Substitutions in a minibinder against a Eubacteriales head-tail connector protein

The binder covers a mostly helical surface of the Eubacteriales head-tail connector protein, where hydrophobic side chains lie beside an acidic loop. All structures here are computed, and each effect reflects a model's rating of the interface rather than a measurement.

Target: MELIDDAMQYAHAEESKDQVQPLFDAVYAYITNAIEEKDPEKNDNNPIFRLAVKMLFAQWYDDRSQEKGLSKLAFGLRAVIDQIQNGSGGDENAGG

Starting binder: SNDVTIEELIELLKEMREKTKDPEKKANLQEAIESLENKEEITRNIFIYFVLIVILIFESEKLEELFFELKKSKTLTPEMKQEVYDVVKEVIDN

Computed backbone of the complex, before any changes:
Amino acid sequence: MELIDDAMQYAHAEESKDQVQPLFDAVYAYITNAIEEKDPEKNDNNPIFRLAVKMLFAQWYDDRSQEKGLSKLAFGLRAVIDQIQNGSGGDENAGG
Amino acid sequence: SNDVTIEELIELLKEMREKTKDPEKKANLQEAIESLENKEEITRNIFIYFVLIVILIFESEKLEELFFELKKSKTLTPEMKQEVYDVVKEVIDN
């Protein structure tokens, strides 16, 4: 199962894959920037990496969908998407 | 003592599993335990995954601060491992 599909199933995501892809990409980058492995084949087949990705995806997905301050959440989602599209996010981890 | 071991990290996860009543959190902790049982030592990557998973279950500000420090550090020292271990143990006990 592709990791995004696994993450969507775990989070009970109601949107289509295309709609959540930016969130998934942000989660994937956040974790890969924190570690020293760049090979997506190794990461996508690593059980603990997969667990970390789907848990973080579900957390960020739930934080947005539960609408604790609905206007803030919608704004936060746009900011995350803009960060991915513009490459203005945090430090890039070059790895080992 | 000397250096935190992979077995000590697994024991922390087991303690968390015993204290957690939420079945979903228990399942996540079980999956984490199983993913570590075949590891012989703590690499920096394994430790990053461990801390992140614990933060996602217990939502600790102290651990979040330590996680940011771990991300900035290029090496994992015994002192960093011990500091995280102590904070996680405090979270479990409270």

The 94-residue binder lays its third helix across this surface, flanked by its second and fourth. Each mutant is built on and compared with the current lead, initially the starting design.

The first mutant changes binder Ile48 to Val, in helix 3, where isoleucine rests against target Ile35. Predicted binding is stronger, and this becomes the current lead. Valine keeps that contact and adds target Ala34, so the shorter side chain may fit this spot more closely.

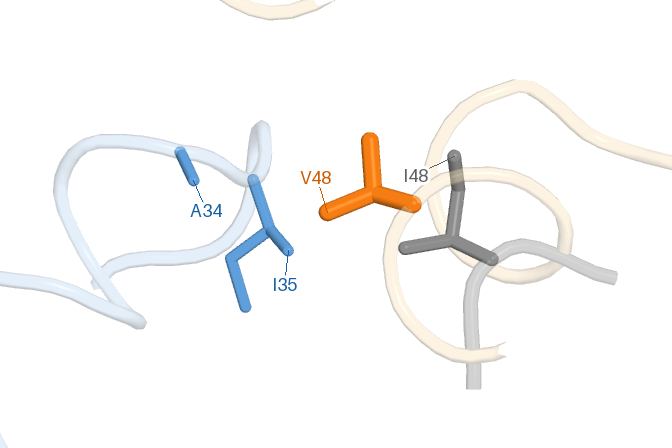
Binder Ile48 to Val beside target Ala34 and Ile35, with the old side chain gray, the new one orange and target residues blue. Dashes in these pictures mark polar contacts in a single prediction; some don't hold up in repeat predictions, and the text doesn't count them.

Next come Asn45 to His and Ile55 to Tyr in helix 3. Asn45 touches target Ile35 and Glu36, hydrogen bonding to the latter's backbone, while Ile55 meets target Phe75. Computed binding goes down sharply. Histidine keeps only Ile35, tyrosine merely grazes target Ser71, and binder Val48 loses target Ala34. The missing hydrogen bond is a plausible cause, though neither substitution is isolated.

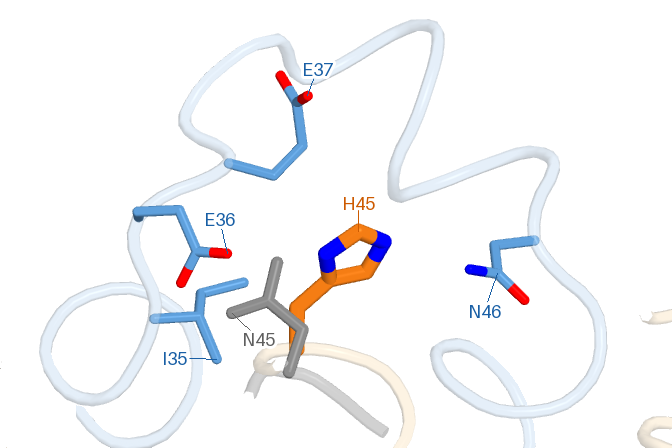
Binder Asn45 to His with target Ile35, Glu36, Glu37 and Asn46.

Glu31 to Arg alters a helix 2 residue that lies against target Leu51 and forms a salt bridge with target Lys54. Predicted binding is far weaker, and the binder cannot be placed reliably. Putting a positive charge beside the lysine probably turns attraction into repulsion.

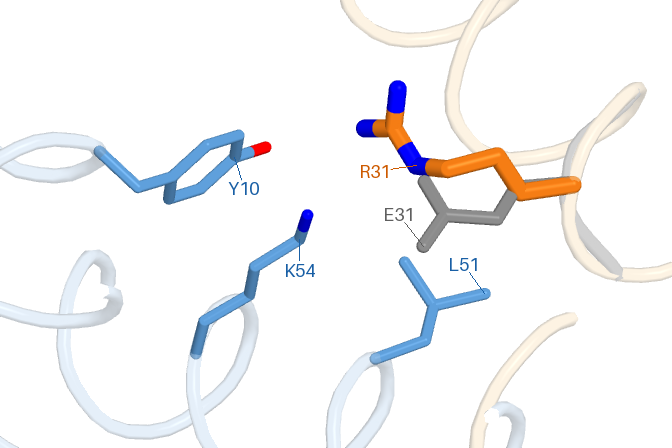
Binder Glu31 to Arg, overlaid on the earlier pose, near target Tyr10, Leu51 and Lys54.

Asn45 to Asp is paired with Val54 to Ala. Asn45 bonds to the backbone of target Glu36, while Val54, also in helix 3, has no steady target contact. Computed binding goes up, and both are carried forward. Aspartate bonds to the backbone of target Glu37 as well as Glu36. This may outweigh the nearby negative charge and the loss of binder Glu31's salt bridge, although Ala54 could also contribute.

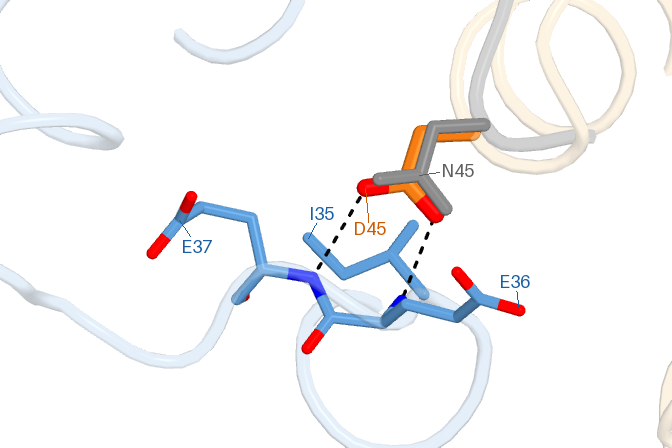
Binder Asn45 to Asp beside target Ile35, Glu36 and Glu37.

In helix 4, Lys71 to Tyr replaces a side chain resting on target Ala34. Predicted binding is essentially unchanged, so the current lead stays. The ring also reaches target Asn33, a contact that apparently adds little.

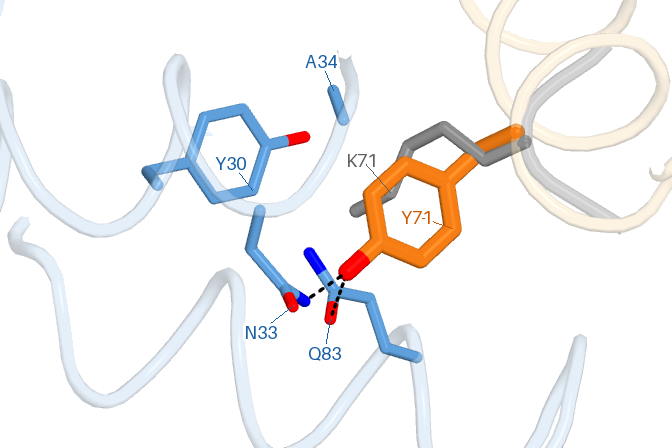
Binder Lys71 to Tyr near target Tyr30, Asn33, Ala34 and Gln83, with the old binder overlaid on the new pose.

The following mutant combines Asn28 to Val, Asp45 to Phe and Tyr49 to Phe. On the target, Asn28 touches Tyr10 and Leu51, Asp45 holds the acidic loop, and Tyr49 covers Ile35, Ile48 and Phe49. Computed binding goes far down, leaving no trustworthy pose. Phenylalanine cannot make aspartate's hydrogen bonds, but any of these substitutions could be responsible.

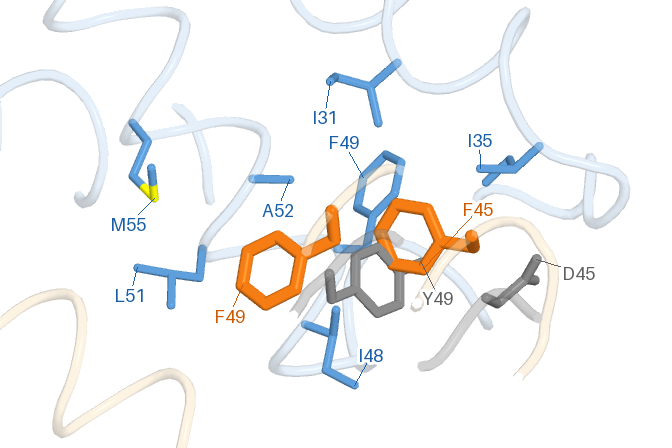
Binder Asp45 to Phe and Tyr49 to Phe among target residues including Ile35, Ile48 and Phe49.

Asn38 to Ala changes a binder loop residue with no steady target contact, and Tyr49 to Leu changes the helix 3 ring over target Ile35, Ile48 and Phe49. Predicted binding holds level, and neither is kept. Leucine meets the same partners, and binder Ile53 gains target Ala52, suggesting this patch does not require an aromatic ring.

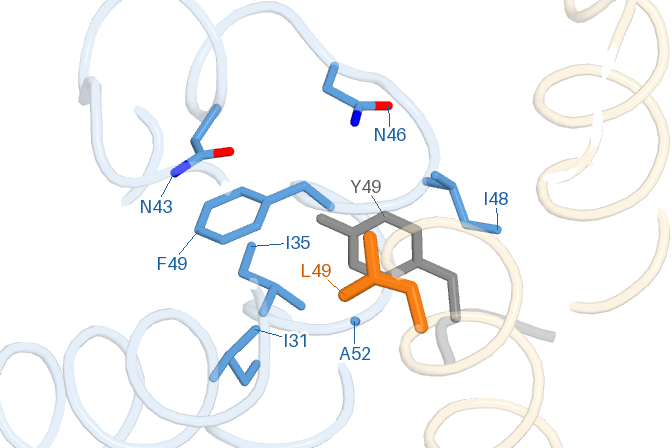
Binder Tyr49 to Leu near target Ile35, Ile48, Phe49 and Ala52.

Asp45 to Ser, on its own, replaces the residue bonded to the backbone of target Glu36 and Glu37. The result is much weaker predicted binding. Serine touches only target Ile35 and is probably too short to reach the loop backbone.

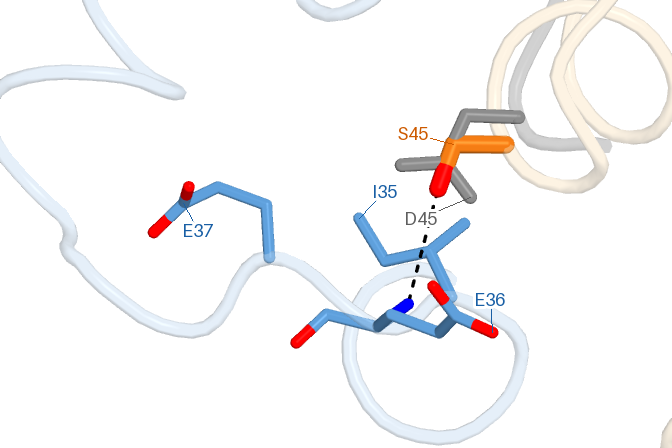
Binder Asp45 to Ser beside target Ile35, Glu36 and Glu37.

Helix 3 then takes Arg44 to Asn, Asp45 to Glu and Leu56 to Val. Arg44 bonds to the backbone of target Ala34, Asp45 to the acidic loop, and binder Leu56 sits against target Met55, Leu56 and Gln59. Computed binding goes down steeply, with no dependable pose. Altered reach at several contact points may be the cause, but their shares cannot be separated.

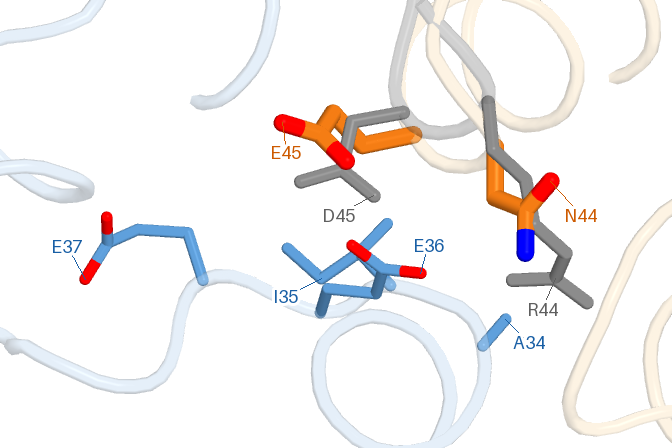
Binder Asp45 to Glu and Arg44 to Asn with target Ala34, Ile35, Glu36 and Glu37.

Ile53 to Phe comes with Lys71 to Phe. Ile53, in helix 3, contacts target Ile48, Leu51 and Met55, and Lys71 contacts target Ala34. Predicted binding is weaker. Yet Phe53 adds target Ala52, and Phe71 adds target Asn33, Ala79, Val80 and Gln83. These gains do not explain the decline, though the rings may crowd the interface.

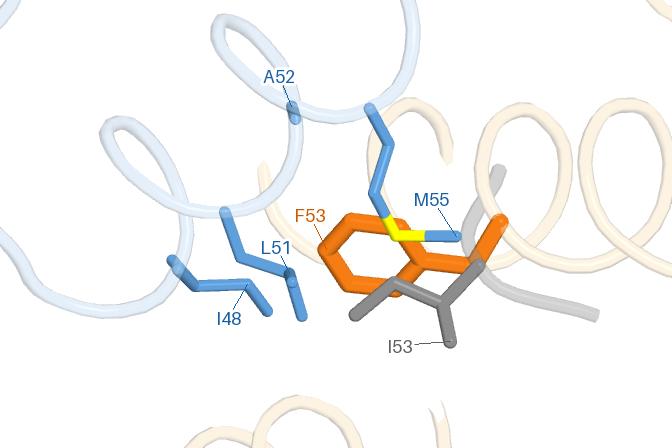
Binder Ile53 to Phe with target Ile48, Leu51, Ala52 and Met55.

Another mutant joins Ser35 to Leu in helix 2 with Glu64 to Tyr in helix 4. Serine brushes target Pro47 and Ile48, and glutamate lies against target Lys72 and Leu73. Computed binding goes down. Leucine packs more fully against serine's partners, while tyrosine loses Lys72, which forms a salt bridge with binder Glu61. The contacts offer no clear cause.

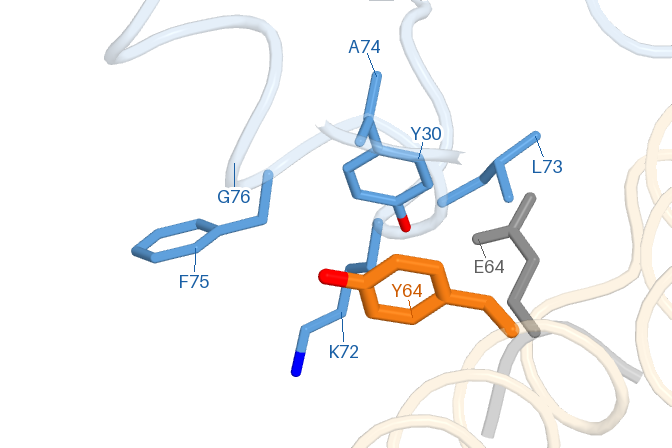
Binder Glu64 to Tyr near target Tyr30, Lys72, Leu73 and Phe75.

Tyr49 to Leu returns, now with Ile55 to Trp and Leu66 to Ile. Tyr49 covers target Ile35, Ile48 and Phe49, Ile55 skims target Leu73, and Leu66 in helix 4 has no steady target contact. Predicted binding is stronger, and all three enter the current lead. Leucine keeps tyrosine's partners, tryptophan just grazes target Tyr30, and binder Ile53 gains target Ala52. Since Leu49 brought no gain in its earlier pairing, Trp55 or Ile66 may matter, but the contacts do not show how.

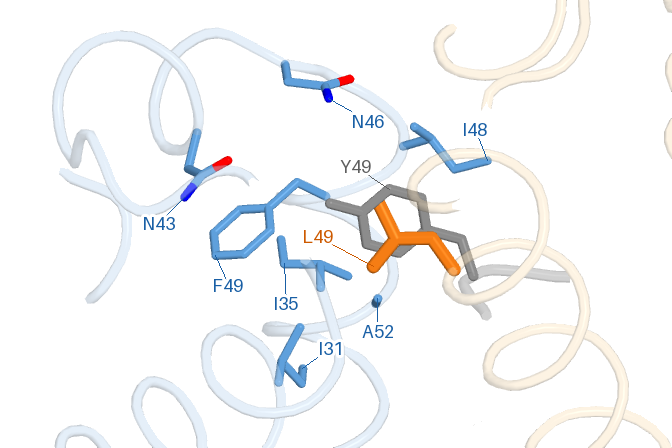
Binder Tyr49 to Leu with target residues including Ile31, Ile35, Ile48 and Phe49.

Binder Leu56 to Phe changes the side chain against target Met55, Leu56 and Gln59. Computed binding goes down. The ring keeps the hydrophobic partners but loses Gln59, suggesting that leucine's shape suits this site better.

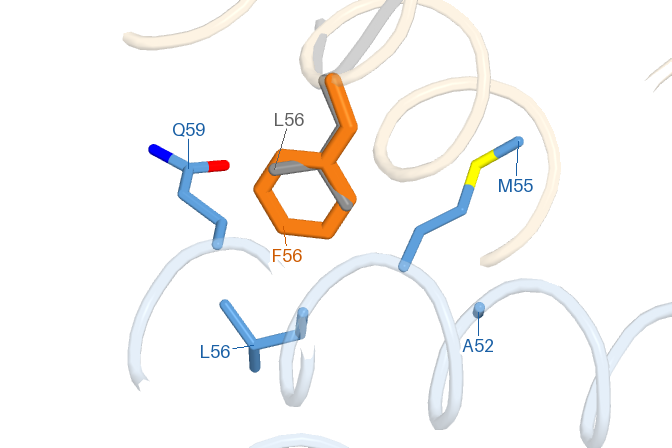
Binder Leu56 to Phe beside target Ala52, Met55, Leu56 and Gln59.

Ile46 to Val shortens a helix 3 residue that only brushes target Ile48. Predicted binding stays about the same, and isoleucine is retained. Valine makes the same glancing contact, so the missing carbon probably contributes little.

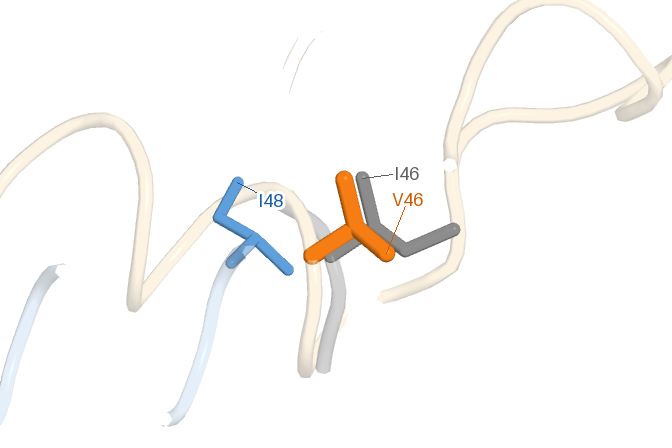
Binder Ile46 to Val beside target Ile48.

Leu9 to Gln, in helix 1, and Lys39 to Gln, in a loop, alter binder residues without steady target contacts. Predicted binding is far weaker, and no reliable pose emerges. Direct contacts cannot explain this, but replacing leucine with a polar residue might disturb the binder's fold.

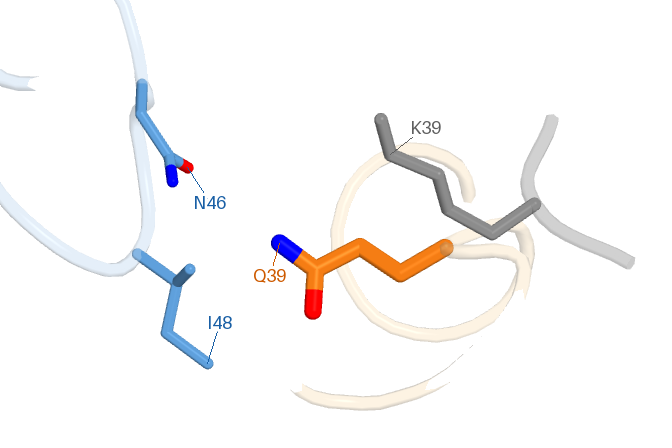
Binder Lys39 to Gln, overlaid on the earlier pose, near target Asn46 and Ile48.

Leu29 to Phe, Ser35 to Val and Asp45 to Val arrive together. The old residues meet target Leu51, Pro47 and the acidic loop, respectively. Computed binding goes down a long way. Their packing persists, but the pose shifts, the backbone hydrogen bonds from binder positions 44 and 45 vanish, and binder Leu56 loses target Gln59. Valine's nonpolar side chain at position 45 is a likely, though unisolated, cause.

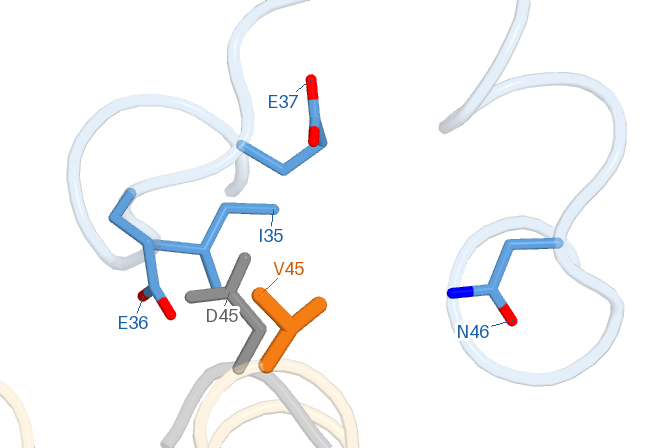
Binder Asp45 to Val with target Ile35, Glu36, Glu37 and Asn46.

Ile6 to Leu and Asp93 to Asn fall in binder helices 1 and 5, neither steadily touching the target. Predicted binding is weaker. The new residues also lack target contacts, yet binder Leu56 loses target Gln59, perhaps through a small rearrangement of the helices.

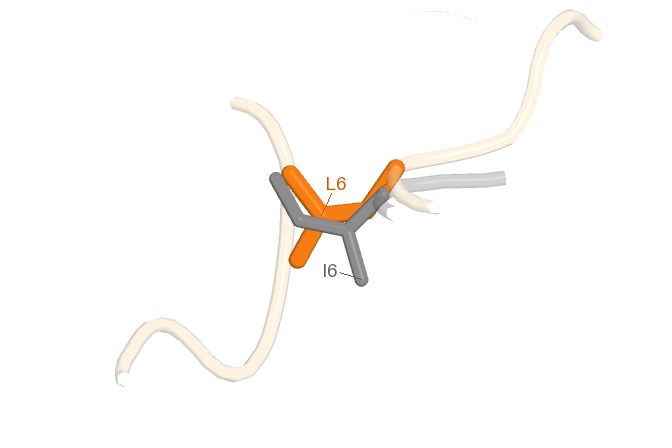
Binder Ile6 to Leu, with no target residue close enough to draw.

The best design overall carries Asn45 to Asp, Ile48 to Val, Tyr49 to Leu, Val54 to Ala, Ile55 to Trp and Leu66 to Ile. Its predicted binding is far stronger than the starting binder's, and its interface is modelled with confidence.

Final binder: SNDVTIEELIELLKEMREKTKDPEKKANLQEAIESLENKEEITRDIFVLFVLIAWLIFESEKLEEIFFELKKSKTLTPEMKQEVYDVVKEVIDN

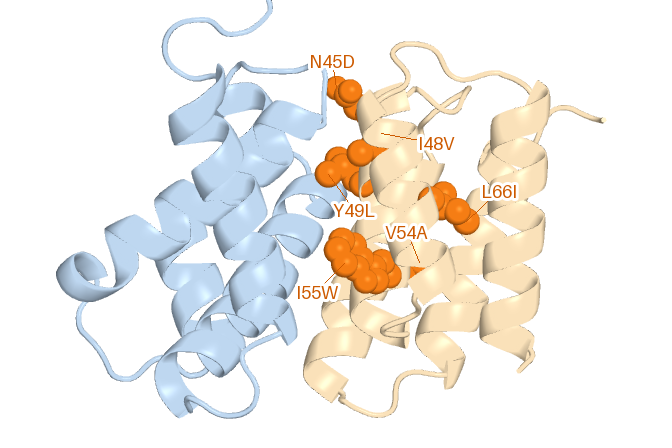
The final complex, with the target pale blue, the binder pale orange and side chains that differ from the start as orange spheres.

Against this target, the predictions favor a hydrophobic helix with a polar anchor at one end. Binder Asp45 bonds to the backbone of target Glu36 and Glu37, and binder Arg44 to that of target Ala34. Asparagine at position 45 supplies part of this bonding, while every mutant with any other replacement there has far weaker predicted binding, though only serine is tested alone.

Along helix 3, the predictions favor moderate aliphatic side chains: Val48 on target Ala34 and Ile35, Leu49 on target Ile35, Ile48 and Phe49 (tyrosine also serves), Leu52 on target Ile31, and Ile53, Leu56 and Ile57 around target Met55. On the flanks, helix 2 covers target Tyr10 and Leu51, while binder Phe67 and Phe68 meet target Tyr30 and Phe75.

The predictions argue against arginine at binder position 31, near target Lys54, and against phenylalanine at binder position 56. Larger side chains that simply add contacts bring no computed gain, and substitutions away from the interface cannot be assumed harmless.